Student: How can a nanobody grip a patch where nonpolar side chains, charged groups and exposed backbone all lie close together?

Tutor: Each asks for different chemistry: shielding from water, a suitable charge, or a hydrogen-bond partner. This patch belongs to a bacterial 6-carboxy-5,6,7,8-tetrahydropterin synthase. All structures and outcomes here are computed rather than measured, so real binding may differ.

Student: The target sequence is: MFSLQTETSFDAAHFLPDHPGLCRNLHGHRWRVVLEIAGADLQTAGAARGMLCDFAEVKAALKRITEKIDHKLLYEAASLAPETLAALQNEGFTLFELPFRPTAEELARWFYRAMSEAGFAPARVWVYETPENCAAYWE

The starting nanobody is: QLQLVESGGGLVQAGGSLRLSCTASGSAKFMGWFRQGPGKEREFVASIRVATGKTYYVDSVKGRFTISRDNAKNTLYLQMNSLKSEDTAVYYCAAGTMDDGILKLHWGKGTRVTVSS

Folding the sequences together gives this model.
Amino acid sequence: MFSLQTETSFDAAHFLPDHPGLCRNLHGHRWRVVLEIAGADLQTAGAARGMLCDFAEVKAALKRITEKIDHKLLYEAASLAPETLAALQNEGFTLFELPFRPTAEELARWFYRAMSEAGFAPARVWVYETPENCAAYWE
Amino acid sequence: QLQLVESGGGLVQAGGSLRLSCTASGSAKFMGWFRQGPGKEREFVASIRVATGKTYYVDSVKGRFTISRDNAKNTLYLQMNSLKSEDTAVYYCAAGTMDDGILKLHWGKGTRVTVSS
Repeated sequence: MFSLQTETSFDAAHFLPDHPGLCRNLHGHRWRVVLEIAGADLQTAGAARGMLCDFAEVKAALKRITEKIDHKLLYEAASLAPETLAALQNEGFTLFELPFRPTAEELARWFYRAMSEAGFAPARVWVYETPENCAAYWE
Repeated sequence: QLQLVESGGGLVQAGGSLRLSCTASGSAKFMGWFRQGPGKEREFVASIRVATGKTYYVDSVKGRFTISRDNAKNTLYLQMNSLKSEDTAVYYCAAGTMDDGILKLHWGKGTRVTVSS
């Protein structure tokens, strides 16, 4: 078996609706996303000969996904009133709605699924909310 | 491009009633009304979430204004009762949609409401 690992980071604000502690408050992180791809077969021809995947292709795809949420406020659907959403947008902020509470665990699953939909074979995704704290998702 | 067309504005005496309508050309996650009085900034009036019907009101209109929606016609209504001179404004229909997760706001051209004392 062979595996590749690559990573990227993005900056995003979030909050956890209905959380009893400090994460209820709007705050931000520099998030780190680590992706593992695994497989048994290397490519046998072309520019990617001897590779499981081209790192440049994998990293570009991962960056396209992080760019969707980079420098944005991530919020769960229905967790902000329409007047609050309009006020934030009036100030020039970009808001990204998610169908789930934007936890490290849910983001790890979201990235895993997005990479799978992009035609890659993710083995595992880690999302670091801080340098010390991460959540992982695999299937 | 979502299009929003308001109607129903006009001149009304204080204490009177008026009903605003807004027809949307497509689906939205939420719809609402904002207003802009003379020399003032645009302010929120009322909104409704399309999927659940949950409503929101600014405090100054609670008990006097009712927002509602006809799902079949894609039409938003604002029933305005017990009107006051401070309700005089241009009323704008607004709708929120998502484009690949990103919130987009759409605005109508507005309909004028004048409340005479």

Numbering runs sequentially along each chain, not by an antibody scheme. What does the binder mutation Phe30→His do?

Tutor: Phe30 rests against Pro82 and Leu85 on a target helix. Predicted binding is reduced, and the mutant has no reliable pose. Histidine keeps a flat ring, but its polar nitrogens probably suit this hydrocarbon surface poorly.

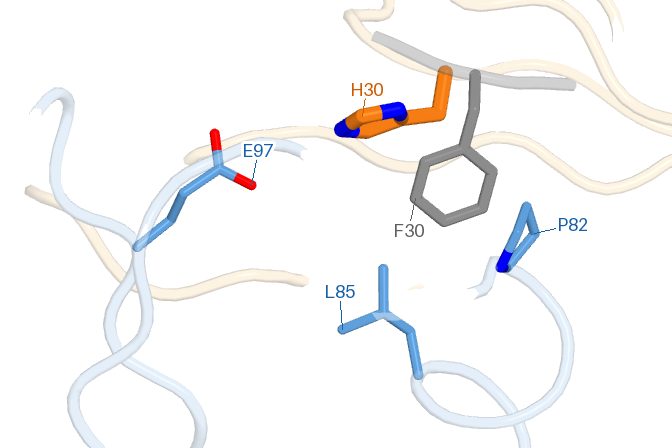
Phe30→His, with the old side chain gray, the new one orange, and target Pro82, Leu85 and Glu97 blue. Throughout, dashed lines are the polar contacts of just the one model drawn; some don't hold up in repeat predictions, and the text doesn't count them.

Student: And Phe30→Leu?

Tutor: Replacing the ring on target Pro82 and Leu85 with leucine is expected to reduce affinity. The pose becomes uncertain. Since leucine is nonpolar too, greasiness alone seems insufficient.

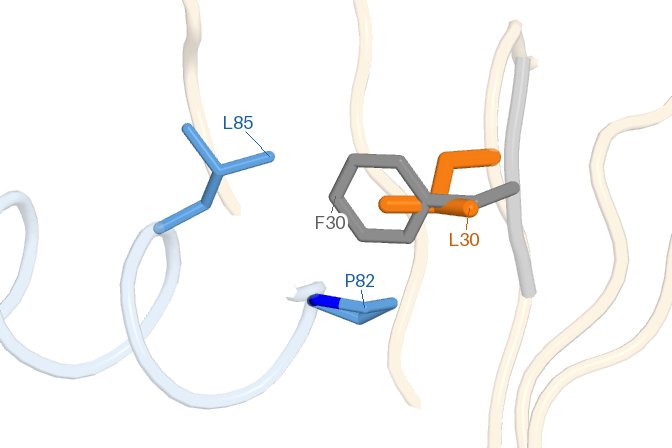
Phe30→Leu beside target Pro82 and Leu85.

Student: What about Phe30→Thr, against the same helix?

Tutor: It is a poorer predicted binder, again with no dependable placement. Threonine is small and partly polar. Together, these mutants suggest a need for a broad, nonpolar aromatic face, and Phe30 stays.

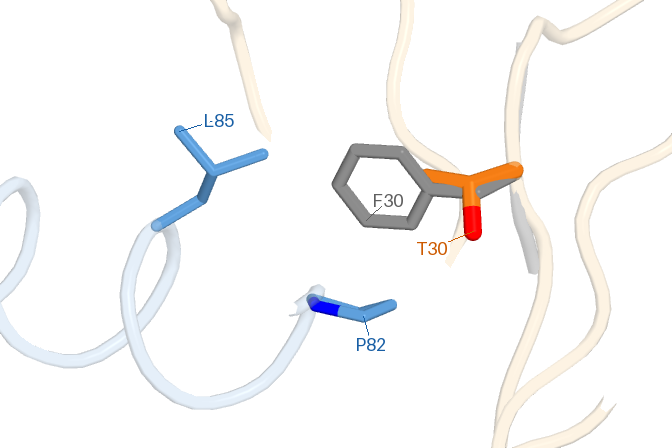
Phe30→Thr near target Pro82 and Leu85.

Student: How does Leu105→Tyr fare?

Tutor: Binder Leu105, in the CDR3 loop, touches Ala86 on the target helix. The mutant is expected to be a weaker binder, and its contacts cannot be trusted. A long, rigid ring may be hard to fit so near the helix.

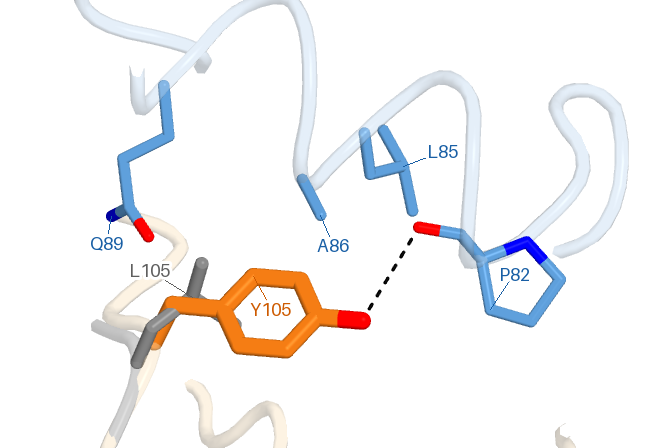
Leu105→Tyr with target Pro82, Leu85, Ala86 and Gln89.

Student: And Leu105→Asp?

Tutor: This swaps the leucine against target Ala86 for a short acid. Predicted binding is reduced, with no convincing pose, so the starting design remains the baseline. Stripping water from a carboxylate is costly, and alanine's methyl group presumably offers little in return.

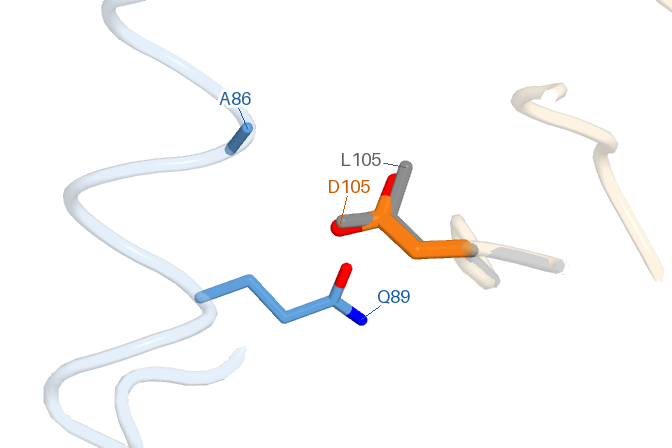
Leu105→Asp laid onto the earlier design's pose, with target Ala86 and Gln89.

Student: What does Leu105→Ile do?

Tutor: The side chain facing target Ala86 keeps its size but branches closer to the backbone. This is expected to enhance affinity, and the mutant becomes the baseline. Ile105 still touches Ala86, and now also meets target Gln89, hydrogen-bonding to it through the binder backbone. Shape seems to matter alongside nonpolar character.

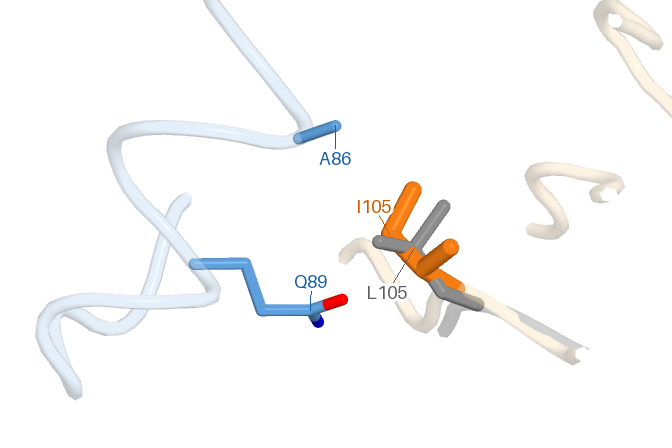
Leu105→Ile beside target Ala86 and Gln89.

Student: What happens with Ser47→Arg?

Tutor: The binder's small Ser47 sits against target Pro82. With arginine, it is expected to be a much weaker binder, so serine stays. No reliable pose emerges; there may be too little room for a long, charged side chain.

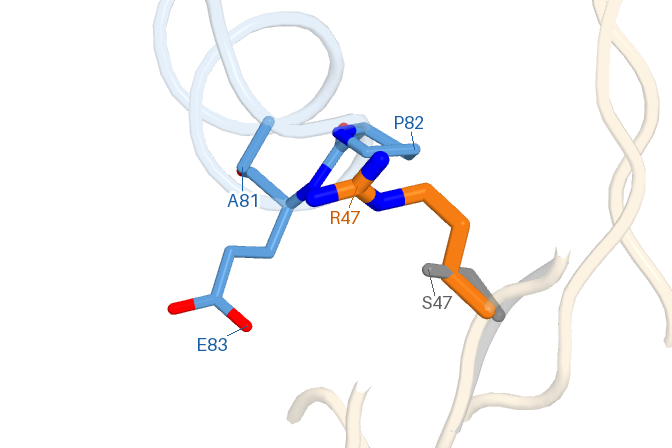
Ser47→Arg laid onto the earlier design's pose, with target Ala81, Pro82 and Glu83.

Student: How about Gly101→Phe?

Tutor: Binder Gly101 hydrogen-bonds, backbone to backbone, with Glu97 on a target strand. Predicted binding is essentially unchanged, and glycine is kept. The bond survives and the ring lies against target Phe96, so an added contact need not bring a gain.

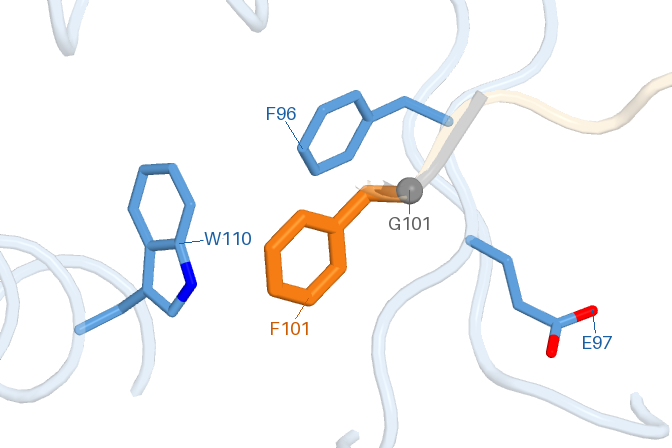
Gly101→Phe with target Phe96, Glu97 and Trp110.

Student: And Leu103→Phe?

Tutor: Binder Leu103 nestles against target Leu85 and Leu95, while its backbone hydrogen-bonds to Gln89 and to the Leu95 backbone. The mutant is a comparable predicted binder and is not carried forward. Phenylalanine keeps the leucine contacts and backbone pairing, but touches Gln89 without the hydrogen bond, and binder Phe30 loses contact with Leu85. Gains and losses plausibly cancel.

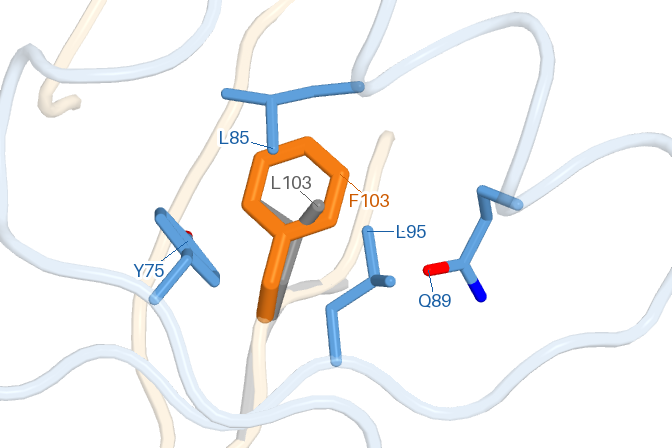
Leu103→Phe among target Tyr75, Leu85, Gln89 and Leu95.

Student: What is the effect of Ile102→Val?

Tutor: Binder Ile102 lies across the target's strands, touching Lys72, Thr94 and Phe96. Predicted binding is improved, and valine joins the baseline. In this mutant it touches only Phe96, so the contacts do not explain the gain. Perhaps it fits more easily while keeping the branching that favors an extended backbone.

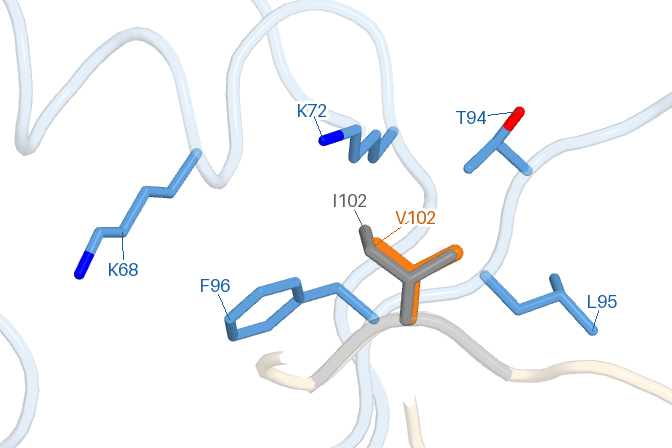
Ile102→Val with target Lys68, Lys72, Thr94, Leu95 and Phe96.

Student: What about Asp100→Tyr?

Tutor: Binder Asp100 forms a salt bridge with target Lys68 in the starting design, though in the current baseline it only grazes Lys68 and Phe96. The mutation is expected to reduce affinity sharply, so aspartate stays. With no trustworthy pose, the cause is unclear. Tyrosine's bulk may disturb the loop, and the lost charge might contribute.

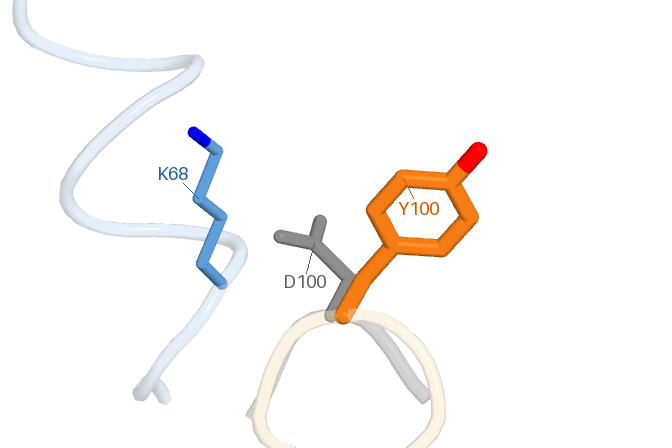
Asp100→Tyr near target Lys68.

Student: How does Tyr56→Lys compare?

Tutor: Binder Tyr56 leans on target Ala81 and Pro82, where a loop enters the helix. The mutant is expected to be a stronger binder and becomes the baseline. Lysine gives up those contacts to lie along target Glu83 and form a salt bridge with it. Pairing that charge is apparently worth more than the ring's packing.

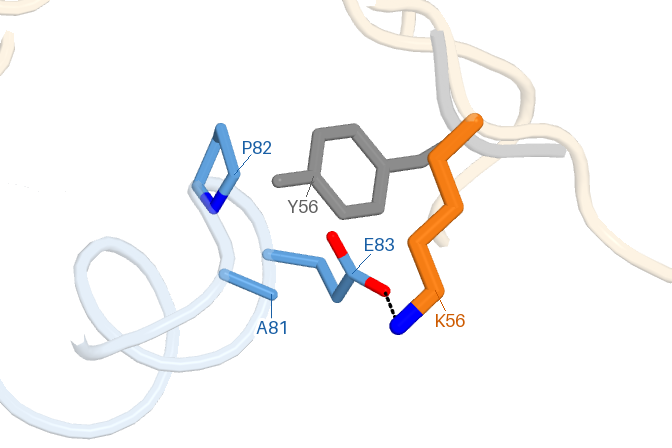
Tyr56→Lys with target Ala81, Pro82 and Glu83.

Student: And Gly101→Ala?

Tutor: This adds a methyl group where the binder pairs with the backbone of target Glu97. Predicted binding stays about level, and glycine remains. Alanine keeps the pairing and touches target Phe96, while binder Asp100 loses the salt bridge to Lys68 that this baseline has. As with phenylalanine, the preserved backbone bond may matter more than the side chain.

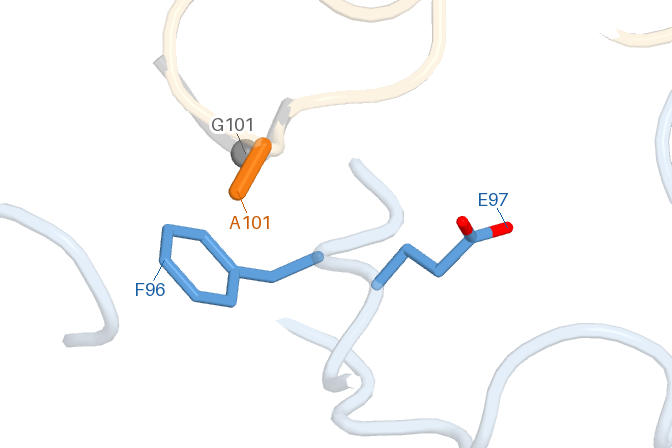
Gly101→Ala beside target Phe96 and Glu97.

Student: What does Ser47→Glu do?

Tutor: It replaces the serine against target Pro82 with an acid. The result is a far poorer predicted binder, which is set aside. Glutamate still touches Pro82 and even hydrogen-bonds to the backbone of target Glu83, but the negative charges come close, and binder Lys56 no longer packs against Glu83. Repulsion probably contributes. Since arginine also fares badly, size may be a shared problem.

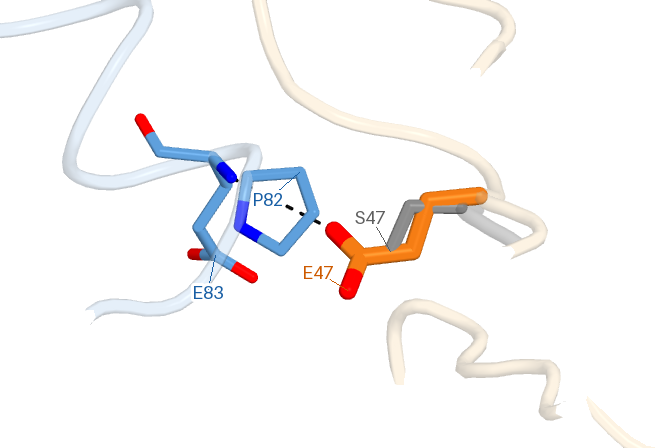
Ser47→Glu beside target Pro82 and Glu83.

Student: How about Met98→Leu?

Tutor: Binder Met98 rests on target Glu97. Leucine gives a better predicted binder and enters the baseline. It touches the same residue, so the contacts offer no clear reason. Being less flexible than methionine, it may lose less freedom on settling there.

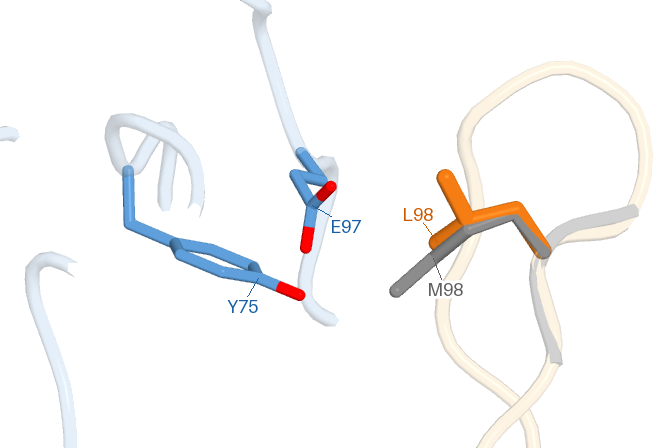
Met98→Leu with target Tyr75 and Glu97.

Student: And Arg49→Tyr?

Tutor: Binder Arg49 lies against target Ala78 and Pro82 and hydrogen-bonds to the Leu80 backbone. Predicted binding is about the same, so arginine is retained. Tyrosine reproduces those interactions, although binder Val102 loses a contact it makes with target Lys72 in this baseline. Reach and a hydrogen-bonding tip seem more important here than charge.

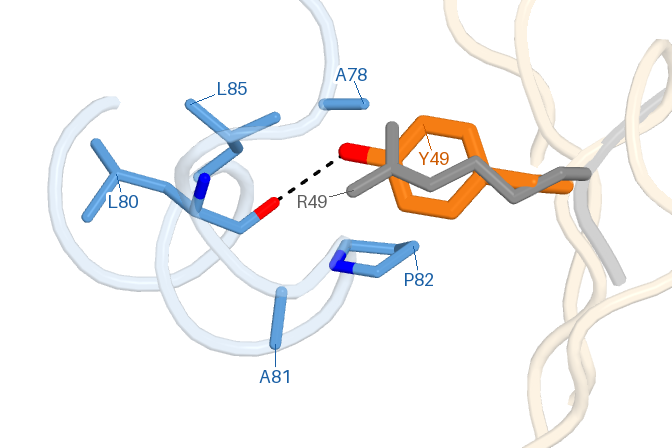
Arg49→Tyr with target Ala78, Leu80, Ala81, Pro82 and Leu85.

Student: Which design comes out best overall?

Tutor: The one carrying Tyr56→Lys/Met98→Leu/Ile102→Val/Leu105→Ile, which is expected to be a much stronger binder than the start and has a confidently modelled interface. Its sequence is: QLQLVESGGGLVQAGGSLRLSCTASGSAKFMGWFRQGPGKEREFVASIRVATGKTKYVDSVKGRFTISRDNAKNTLYLQMNSLKSEDTAVYYCAAGTLDDGVLKIHWGKGTRVTVSS

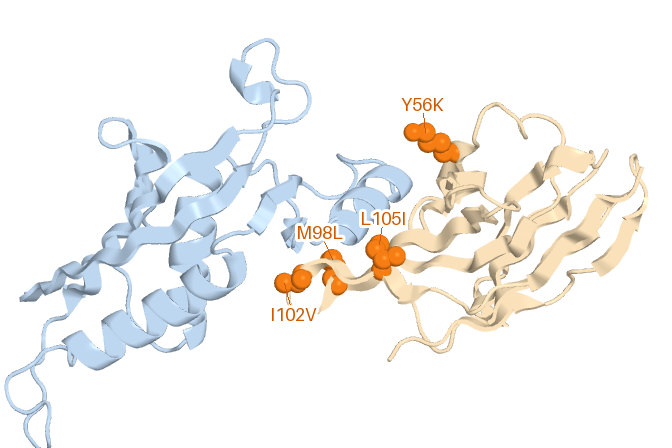
The whole final complex, with the target pale blue, the binder pale orange, and side chains that differ from the start as orange spheres.

Student: So what does this target want from a binder?

Tutor: The predictions favor closely fitted nonpolar cover for the target helix. That means binder Phe30 on Pro82 and Leu85, leucine or phenylalanine at 103 against Leu85 and the neighboring strand's Leu95, and Ile105 on Ala86 and Gln89. Binder Phe34 and Phe44 also touch the helix, though no mutant tests them.

Along the target strand, they favor backbone pairing of binder positions 101 and 103 with Glu97 and Leu95, supported by compact Leu98 and Val102. Around this core, opposite charges meet: binder Lys56 with target Glu83, Asp100 with Lys68, and the untested Lys29 with Glu97. Binder position 49 accepts arginine or tyrosine to reach the target loop's backbone.

They disfavor histidine, leucine or threonine at binder position 30, and tyrosine or aspartate at 105, while extra bulk at 101 or 103 brings no clear gain. Above all, they favor keeping tyrosine out of position 100 and long, charged side chains out of position 47.